# Design review: an antibody Fv against a response regulator receiver

The starting design is an antibody Fv that lies across helices and a strand of a response regulator receiver from Chloroflexaceae. All structures and binding effects described here are computed, and none is measured.

Target sequence: MADSDILLIEDSPSQALNFRLMLERAGYQVQVAPDGLTGWRTARTQLPRMILLDIDLPALDGFQVLSRLKRDQQTRNIPVVMLTHRDRIDSVQRALDLGANDYLFKDDVPYELLNVVSQILALSGQE

Starting design: VH: QVQLVQSGAEVKKPGSSVKVSCKTSGGDINNFAINWVRQAPGQGPEWMGRVNPASGYTNYAQKFQGRITITADKSTSTAYMELSSLTSEDTAIYYCARSPAGSTVSPLDYWGQGTLVTVSS VL: QSVLTQPPSASGTPGQRVTISCSGSSSNIGSLYVNWYQHLPGTAPKLLMSSNDKRPSGVPARFSGSKSGTSASLAISGLRSEDEADYYCASWELNKRSWVFGGGTKLTVL

Folding the sequences together gives this model.
């Protein structure tokens, strides 16, 4: 069904590699999309079990990606966790209102990423 | 008819541990996280942490890191909170409460009756 | 010390309108929703208000909530003797990924 467990939509190659390695060491299969449009198209074709979505993307920003994912019948049930910098704290409610399942500040990733991912995937594993 | 039923009151000596149970009914335990909140005399409630019973993963408030362990047994629909190295400042009523498992910010919609833990010599 | 600030007490007579305030910061009330809990000592706390102003099923319409900036308010119109209870506001704290609560307001109906 899904070709990967996790789609990571992140435009920084170094952050994408860092997050990918953490997740792969924990046993998850990860695909990376470097921008919002590629990310949205990949989500529709691959139907990952969950999406990690950077709010600060070039071209199609993370809120626009989130809105498209949640309006599309094929993708709206895929859980989405928004990744953001702590100085964007004012945008977290907007992401949650658009249907994001959780948020994570990037400087918390070393301590929280795997716990957040496991909670989300336990819920979505009821197929 | 969601119900959370906690174990009875306990009296403990400083330096010991306490383990409080919370049996849930009236819903699928895999859909909810079980949270623990305490309230000491004269103070507001204090969130201690939670467990997701489906996966066993936990979140603990920083204040309790190193002293708290929250677990769940899906086969009995029961969550447990253990707090170690007790002092008199840990005297409080301890509550369990549930929240939907897929959302971090959903409210604590049903609570247990509370368990009084008294720490004295 | 409670992270959210509430007055420790409030009072009114039957039929009056009473408000209970709750003050927080940009990383909790300012960015996210406020919930309210009603607590009669010796019983389980009850979710009274969610998402700033949404009443759960079974909560009378005379309870209402609002939020402005980093502050929130619970209003009780048509005060009744059964409203005598402790009231707590709560919000998620984004920086600590934890629930934070007010110290509670003891409401007395005179």
């Amino acid at each position: 069904m899904a070709d990967s467990d996790i789609l990571l939509i992140e435009d920084s190659p170094s952050q994408a590699l860092n997050f990918r390695l953490m997740l792969e060491r924990a046993g998850y299969q990860v695909q990376v999309a470097p921008d919002g449009l590629t990310g949205w198209r990949t989500a529709r074709t691959q139907l990952p079990r969950m999406i990690l979505l950077d709010i600060d993307l070039p071209a199609l920003d993370g809120f626009q990606v989130l809105s498209r994912l949640k309006r599309d019948q094929q993708t709206r049930n895929i859980p989405v966790v928004m990744l953001t910098h702590r100085d964007r704290i004012d945008s977290v409610q907007r992401a949650l209102d658009l249907g994001a399942n959780d948020y994570l500040f990037k400087d918390d990733v070393p301590y929280e990423l795997l716990n957040v991912v496991s909670q989300i995937l336990a819920l979505s594993g009821q197929e | 008819q969601v119900q959370l039923v906690q174990s009875g009151a306990e009296v403990k000596k400083p330096g010991s541990s306490v383990k409080v149970s919370c049996k849930t009914s009236g819903g699928d335990i895999n859909n909810f996280a079980i949270n623990w909140v305490r309230q000491a005399p004269g103070q507001g409630p204090e969130w201690m942490g939670r467990v997701n019973p489906a996966s066993g993963y936990t979140n603990y408030a920083q204040k309790f890191q190193g002293r708290i362990t929250i677990t769940a047994d899906k086969s009995t629909s029961t969550a447990y909170m253990e707090l170690s190295s007790l002092t008199s400042e840990d005297t409080a009523i301890y509550y369990c409460a549930r929240s939907p498992a897929g959302s971090t910010v959903s409210p604590l919609d049903y609570w247990g009756q509370g368990t009084l833990v008294t720490v004295s010599s | 010390q409670s992270v959210l600030t509430q007055p420790p007490s409030a009072s009114g007579t039957p039929g009056q309108r009473v408000t209970i305030s709750c003050s927080g910061s940009s990383s909790n009330i300012g960015s996210l929703y406020v919930n309210w809990y009603q607590h009669l000592p010796g019983t389980a706390p009850k979710l009274l208000m969610s998402s700033n102003d949404k009443r759960p099923s079974g909560v009378p319409a005379r309870f209402s909530g609002s939020k402005s900036g980093t502050s929130a308010s619970l209003a009780i119109s048509g005060l009744r003797s059964e409203d005598e209870a402790d009231y707590y506001c709560a919000s998620w704290e984004l920086n600590k990924r934890s629930w934070v609560f007010g110290g509670g307001t003891k409401l007395t109906v005179l």

Numbering is sequential along each chain rather than by an antibody scheme. Binder residues carry VH or VL, and all others are the target's.

CDR-L3 sits over the target strand. VL Trp92 and VL Leu94 pack against Tyr103, VL Asn95 hydrogen-bonds to Arg86, and VL Arg97 forms salt bridges with Asp102 and Glu112. VL Tyr33 and VH Val105 meet the helix bearing Gln93, Leu96 and Asp97, while CDR-H2 faces the helix bearing Asn115. Each trial edits the template, meaning the best design so far.

## The polar contacts of VL

Trial 1 makes VL S31D/N95G/R97I, and the predicted strength of binding shrinks sharply. In the template, VL Ser31 only grazes Ile89 and Gln93, but VL Asn95 bonds to Arg86, and VL Arg97 holds the Tyr103 backbone as well as both acids. Glycine and isoleucine cannot supply these side-chain bonds. That is a plausible cause, although the variant has no reliable pose and the edits cannot be separated. All three are dropped.

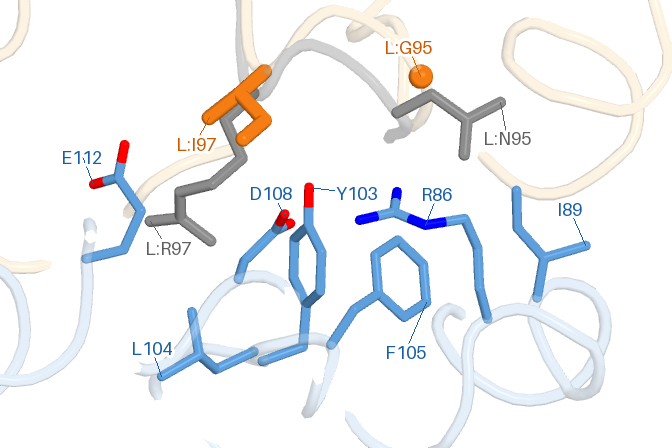
VL R97I/N95G, laid onto the template's pose near target Arg86, Tyr103 and Glu112, with old side chains gray, new ones orange and target residues blue. Only one of the repeated predictions is pictured each time, with dashes for its possible hydrogen bonds; the description keeps to bonds found in a majority of the models.

Trial 2 is VL Y33E, for which the model gives impaired binding to the target. The tyrosine rests on Gln93 and hydrogen-bonds to Asp97. Glutamate removes the ring and would bring a negative charge near that aspartate. Repulsion is only an inference, since the variant cannot be placed with confidence. The tyrosine stays.

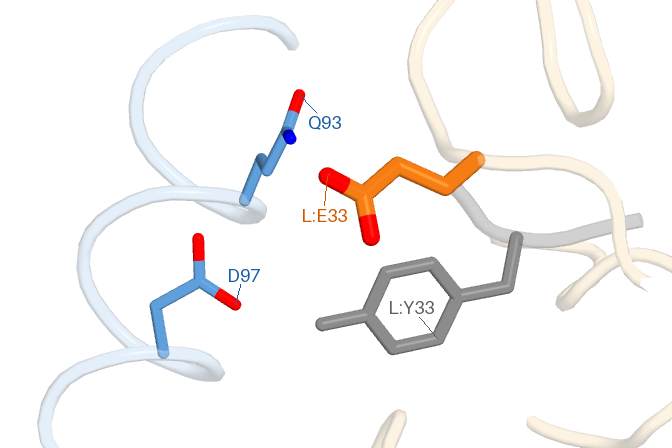
VL Y33E with target Gln93 and Asp97.

## CDR-H3, CDR-H2 and the target strand

Trial 3, VH A101P, is predicted to enhance affinity. The alanine brushes Gln119, and the proline touches Leu123 just as lightly. Elsewhere, VH Thr104 gains a backbone-to-backbone hydrogen bond with Asn101 and packing on Asp102, and VH Tyr57 settles against Gln119. The bond from VH Asn59 to Asn115 and the salt bridge from VL Arg97 to Glu112 are lost. Proline restricts the backbone, so it may help by shaping CDR-H3. This variant becomes the template.

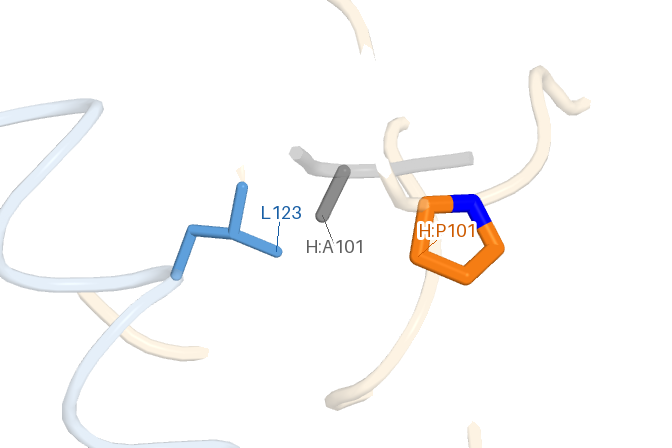
VH A101P near target Leu123, with the earlier binder laid onto the variant's pose.

Trial 4 combines VH S55E with VL E93S/R97L, and modelled binding weakens greatly. VH position 55 trades a light touch on Ala122 for packing on Ser118, while VL position 93 loses its marginal contact with Tyr103. VL Leu97 merely skims Tyr103 and Asp108, without the arginine's salt bridge or hydrogen bond. The pose shifts, and CDR-H3 loses two bonds to Asn101. Removal of VL Arg97, shared with trial 1, is the leading suspect, though neither trial isolates it. The template stands.

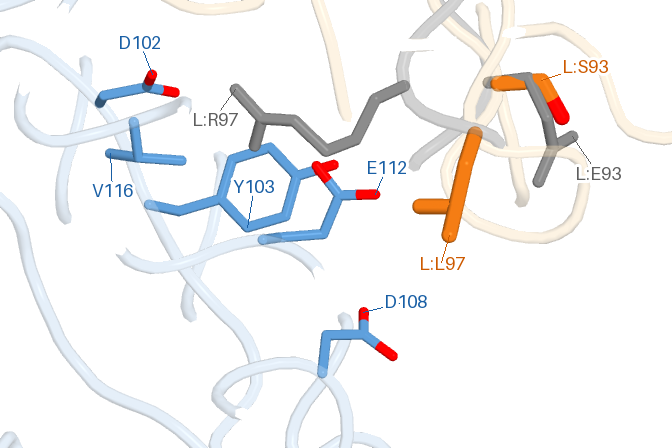
VL R97L/E93S with target Asp102, Tyr103, Asp108 and Glu112.

In trial 5, VH T104I, the model shows essentially unaltered binding. Isoleucine keeps the backbone bond to Asn101 and the packing on Asp102, and also reaches Tyr103. VL Tyr33 gains a backbone bond to Gln93. Threonine and isoleucine are both beta-branched, which may let either support the same loop shape. The added contacts bring no clear benefit, so threonine stays.

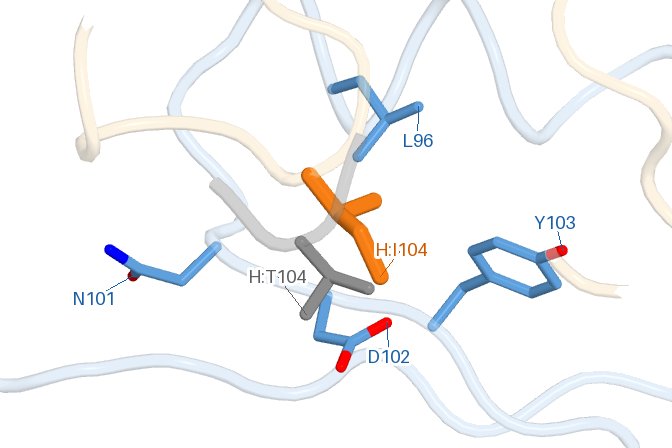
VH T104I with target Asn101, Asp102 and Tyr103.

Trial 6, VH Y57R, is predicted to lower affinity. Tyrosine lies against both Asn115 and Gln119, whereas arginine keeps only Gln119. A long, charged side chain appears to suit this helix face poorly, even though VL Tyr33 again gains a backbone bond to Gln93. The edit is dropped.

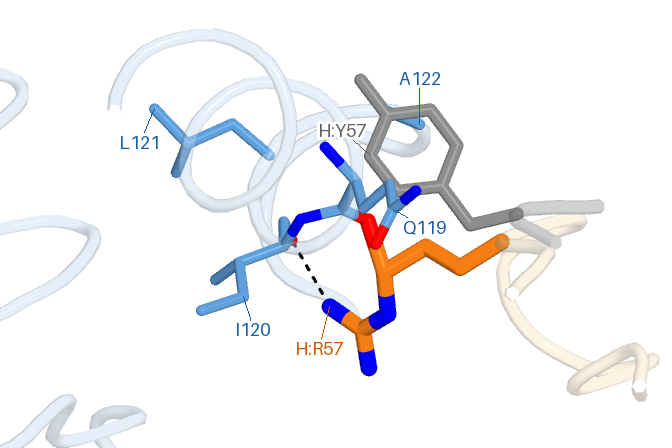
VH Y57R near target Gln119 and Ala122, with the earlier binder laid onto the variant's pose.

Trial 7 makes VH F32D/Y57A/S103I, and the computed strength of binding grows. VH position 32 has no stable target contact before or after, and VH position 103 goes from grazing Leu96 and Asn101 to grazing Asn101 alone. VH Ala57 keeps the packing on Gln119 but gives up that on Asn115, which now hydrogen-bonds to the backbone of VH Thr58. A smaller side chain may let the loop approach the helix, but this trial alone cannot assign credit. All three edits enter the template.

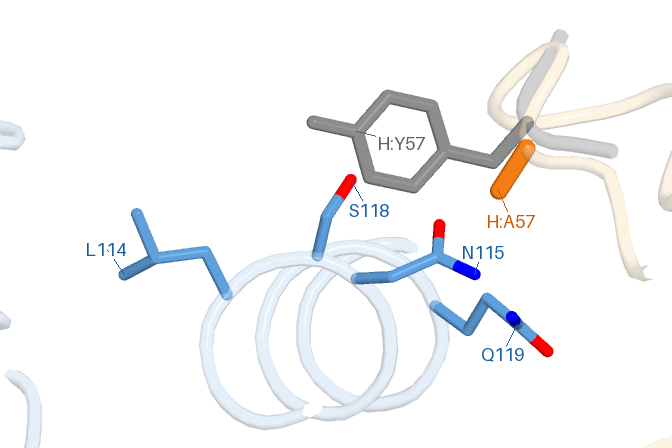
VH Y57A with target Asn115, Ser118 and Gln119.

Trial 8 joins VH A54F/T104Y to VL N95E, and the model gives severely impaired binding. VH Phe54 packs on Ala122, which alanine hardly reaches, and VL Glu95 replaces a hydrogen bond to Arg86 with a salt bridge. However, VH Tyr104, lying against Asp102 and Gln119, loses the threonine's bonds to Asn101 and Asp102. The bond from VH Thr58 to Asn115 also disappears. The tyrosine may be too bulky beside the strand, though any of the edits could contribute. None is kept.

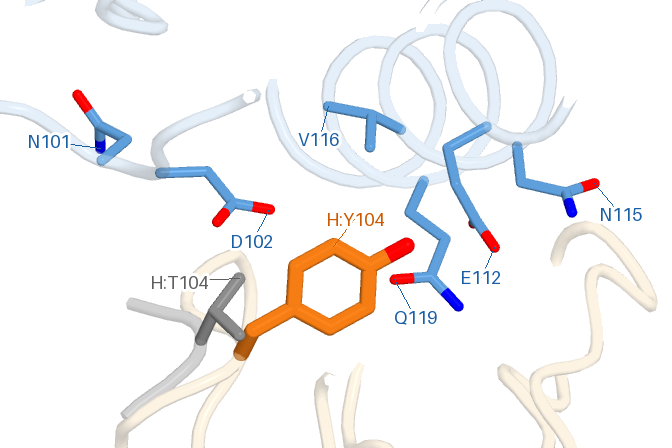
VH T104Y with target Asn101, Asp102 and Gln119.

## CDR-L1 and the edge of CDR-H3

Trial 9, VL Y33L, comes out as affinity-lowering in the prediction. Leucine rests on Gln93 just as tyrosine does. Farther away, VH Asn59 loses a hydrogen bond to Gln119, and VH Thr104 exchanges its bond to Asp102 for packing on Tyr103. Together with trial 2, this suggests that the tyrosine's ring or hydroxyl matters, although the local contacts here do not show why. The template is unchanged.

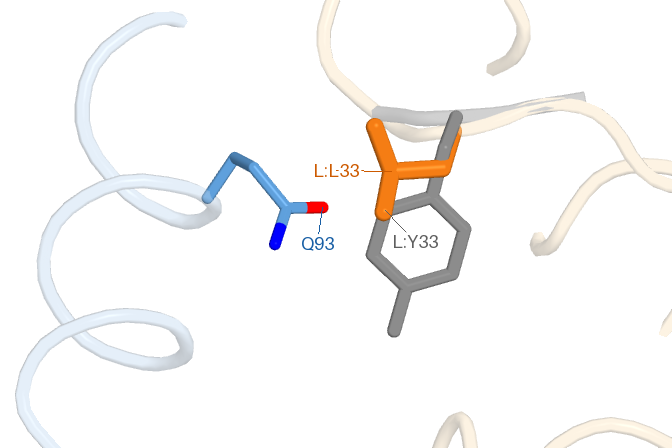
VL Y33L with target Gln93.

Trial 10 makes VH P101R/G102D/I103T, and predicted binding holds at about the same strength. VH Arg101 packs more fully on Leu123 than proline does and bonds to Gln126. VH Asp102 keeps the glycine's backbone bond to target Asn101, and VH Thr103 remains peripheral. VH Thr104 again swaps its bond to target Asp102 for packing on Tyr103. Gains and losses may cancel, or these side chains may matter little. The edits are not carried forward.

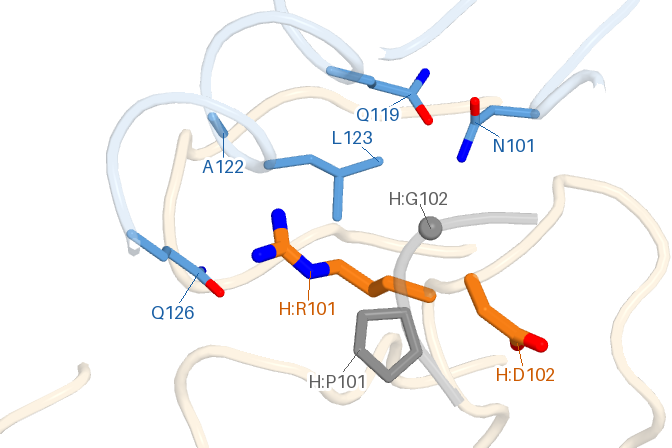
VH P101R/G102D with target Asn101, Leu123 and Gln126.

For trial 11, VH P101N, the model reports little change in binding. The proline's faint contact with Leu123 goes, and asparagine finds no lasting partner. Whatever proline contributes in trial 3, it seems not to be uniquely required in this template. With no gain from the edit, proline stays.

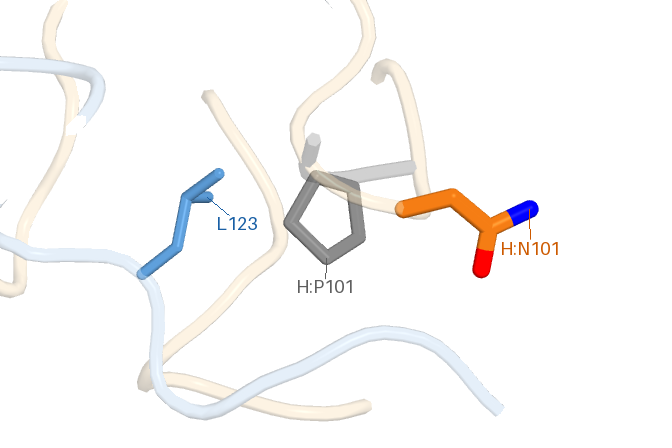
VH P101N with target Leu123.

## The hydrophobic patch around target Ile89

Trial 12, VL S27R, is predicted to lower affinity steeply. Serine scarcely reaches Ile89, while arginine packs against it, so the contacts do not explain the loss. One possibility is the cost of holding a large, charged group against a nonpolar surface. Serine is retained.

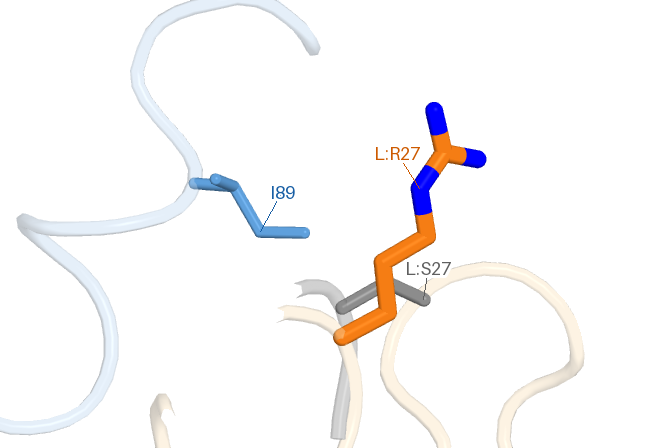
VL S27R with target Ile89.

Trial 13 makes VL L94T, and the expected strength of binding persists. Like leucine, threonine contacts Ile89, Val92, Tyr103 and Phe105 and bonds to Tyr103 through its backbone. VL Leu32 gains packing on Val92, and VH Thr104 trades its Asp102 bond for contact with Tyr103. The threonine's methyl group may offer enough nonpolar surface for this patch. The template keeps leucine.

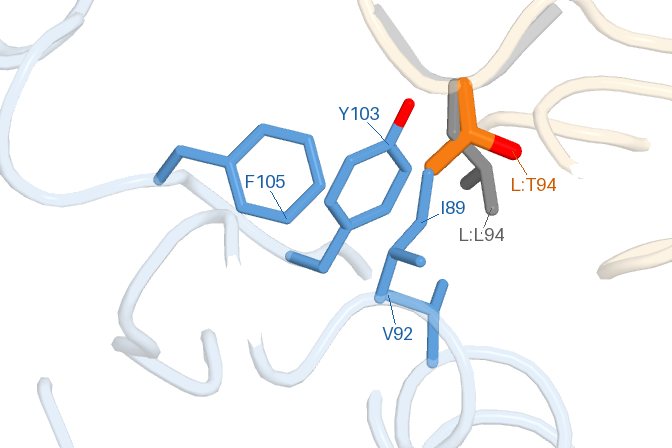
VL L94T with target Ile89, Val92, Tyr103 and Phe105.

## CDR-H2 and the helix around target Gln119

Trial 14, VH A57Y, restores the starting residue, and modelled binding is impaired. Tyrosine packs on Asn115 and Ser118 in place of the alanine's contact with Gln119, and VL Lys67 gains a bond to Gln93. This reversal isolates one edit from trial 7 and supports alanine in this background, perhaps because it fits closer to the helix. Alanine stays.

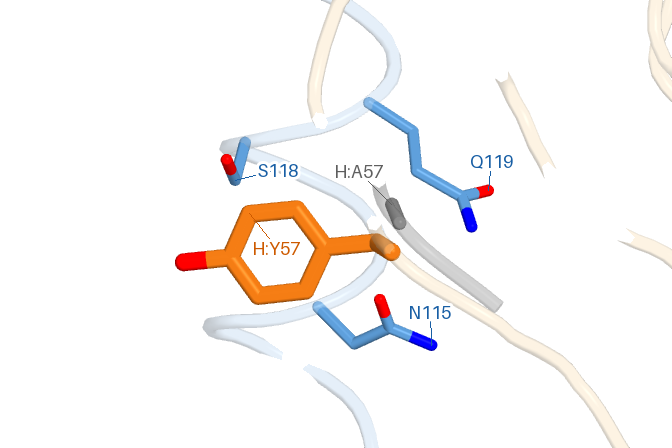
VH A57Y with target Asn115, Ser118 and Gln119.

Trial 15, VH N52Q, is computed to be affinity-enhancing. Asparagine makes no consistent target contact, whereas glutamine packs on Gln119 and hydrogen-bonds to its backbone. One extra methylene apparently brings the amide within reach, outweighing the loss of the bond from VH Asn59 to Gln119. The edit is kept.

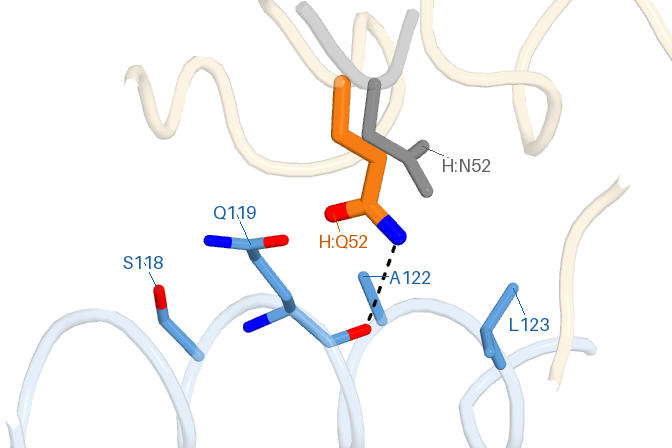
VH N52Q with target Ser118, Gln119, Ala122 and Leu123.

## The whole interface

The best design is that of trial 15, carrying VH F32D/N52Q/Y57A/A101P/S103I with VL unchanged. It is predicted to bind far better than the starting design, and its interface is modelled with confidence.

Final design: VH: QVQLVQSGAEVKKPGSSVKVSCKTSGGDINNDAINWVRQAPGQGPEWMGRVQPASGATNYAQKFQGRITITADKSTSTAYMELSSLTSEDTAIYYCARSPPGITVSPLDYWGQGTLVTVSS VL: QSVLTQPPSASGTPGQRVTISCSGSSSNIGSLYVNWYQHLPGTAPKLLMSSNDKRPSGVPARFSGSKSGTSASLAISGLRSEDEADYYCASWELNKRSWVFGGGTKLTVL

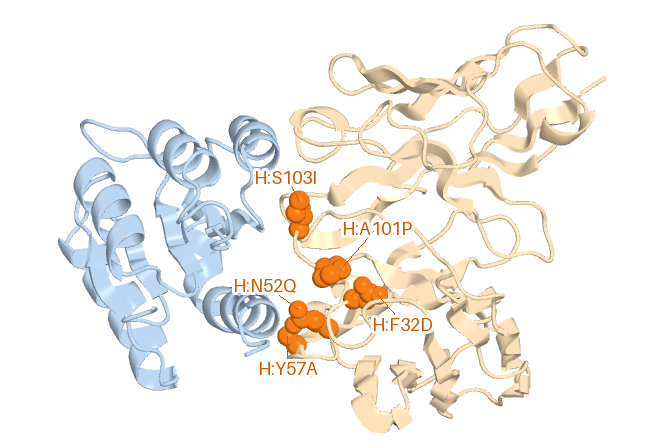
The final complex, with the target pale blue, the binder pale orange and side chains that differ from the start as orange spheres.

At the target strand, the predictions favor a positive charge and backbone hydrogen bonds. VL Arg97 pairs with Asp102, VL Trp92 holds Tyr103, and a beta-branched threonine or isoleucine at VH 104 keeps the backbone bond to Asn101. Leucine or threonine at VL 94 covers the hydrophobic patch, and tyrosine is preferred at VL 33, beside Gln93 and Asp97. Against the Gln119 helix, they favor a small residue at VH 57 and the reach of glutamine at VH 52. At VH 101, proline improves on alanine, and asparagine later does about as well.

The predictions argue against arginine at VL 27, glutamate or leucine at VL 33, and tyrosine or arginine at VH 57. Replacing VL Arg97 or VL Asn95, or placing tyrosine at VH 104, also looks risky, although that evidence comes only from combined edits.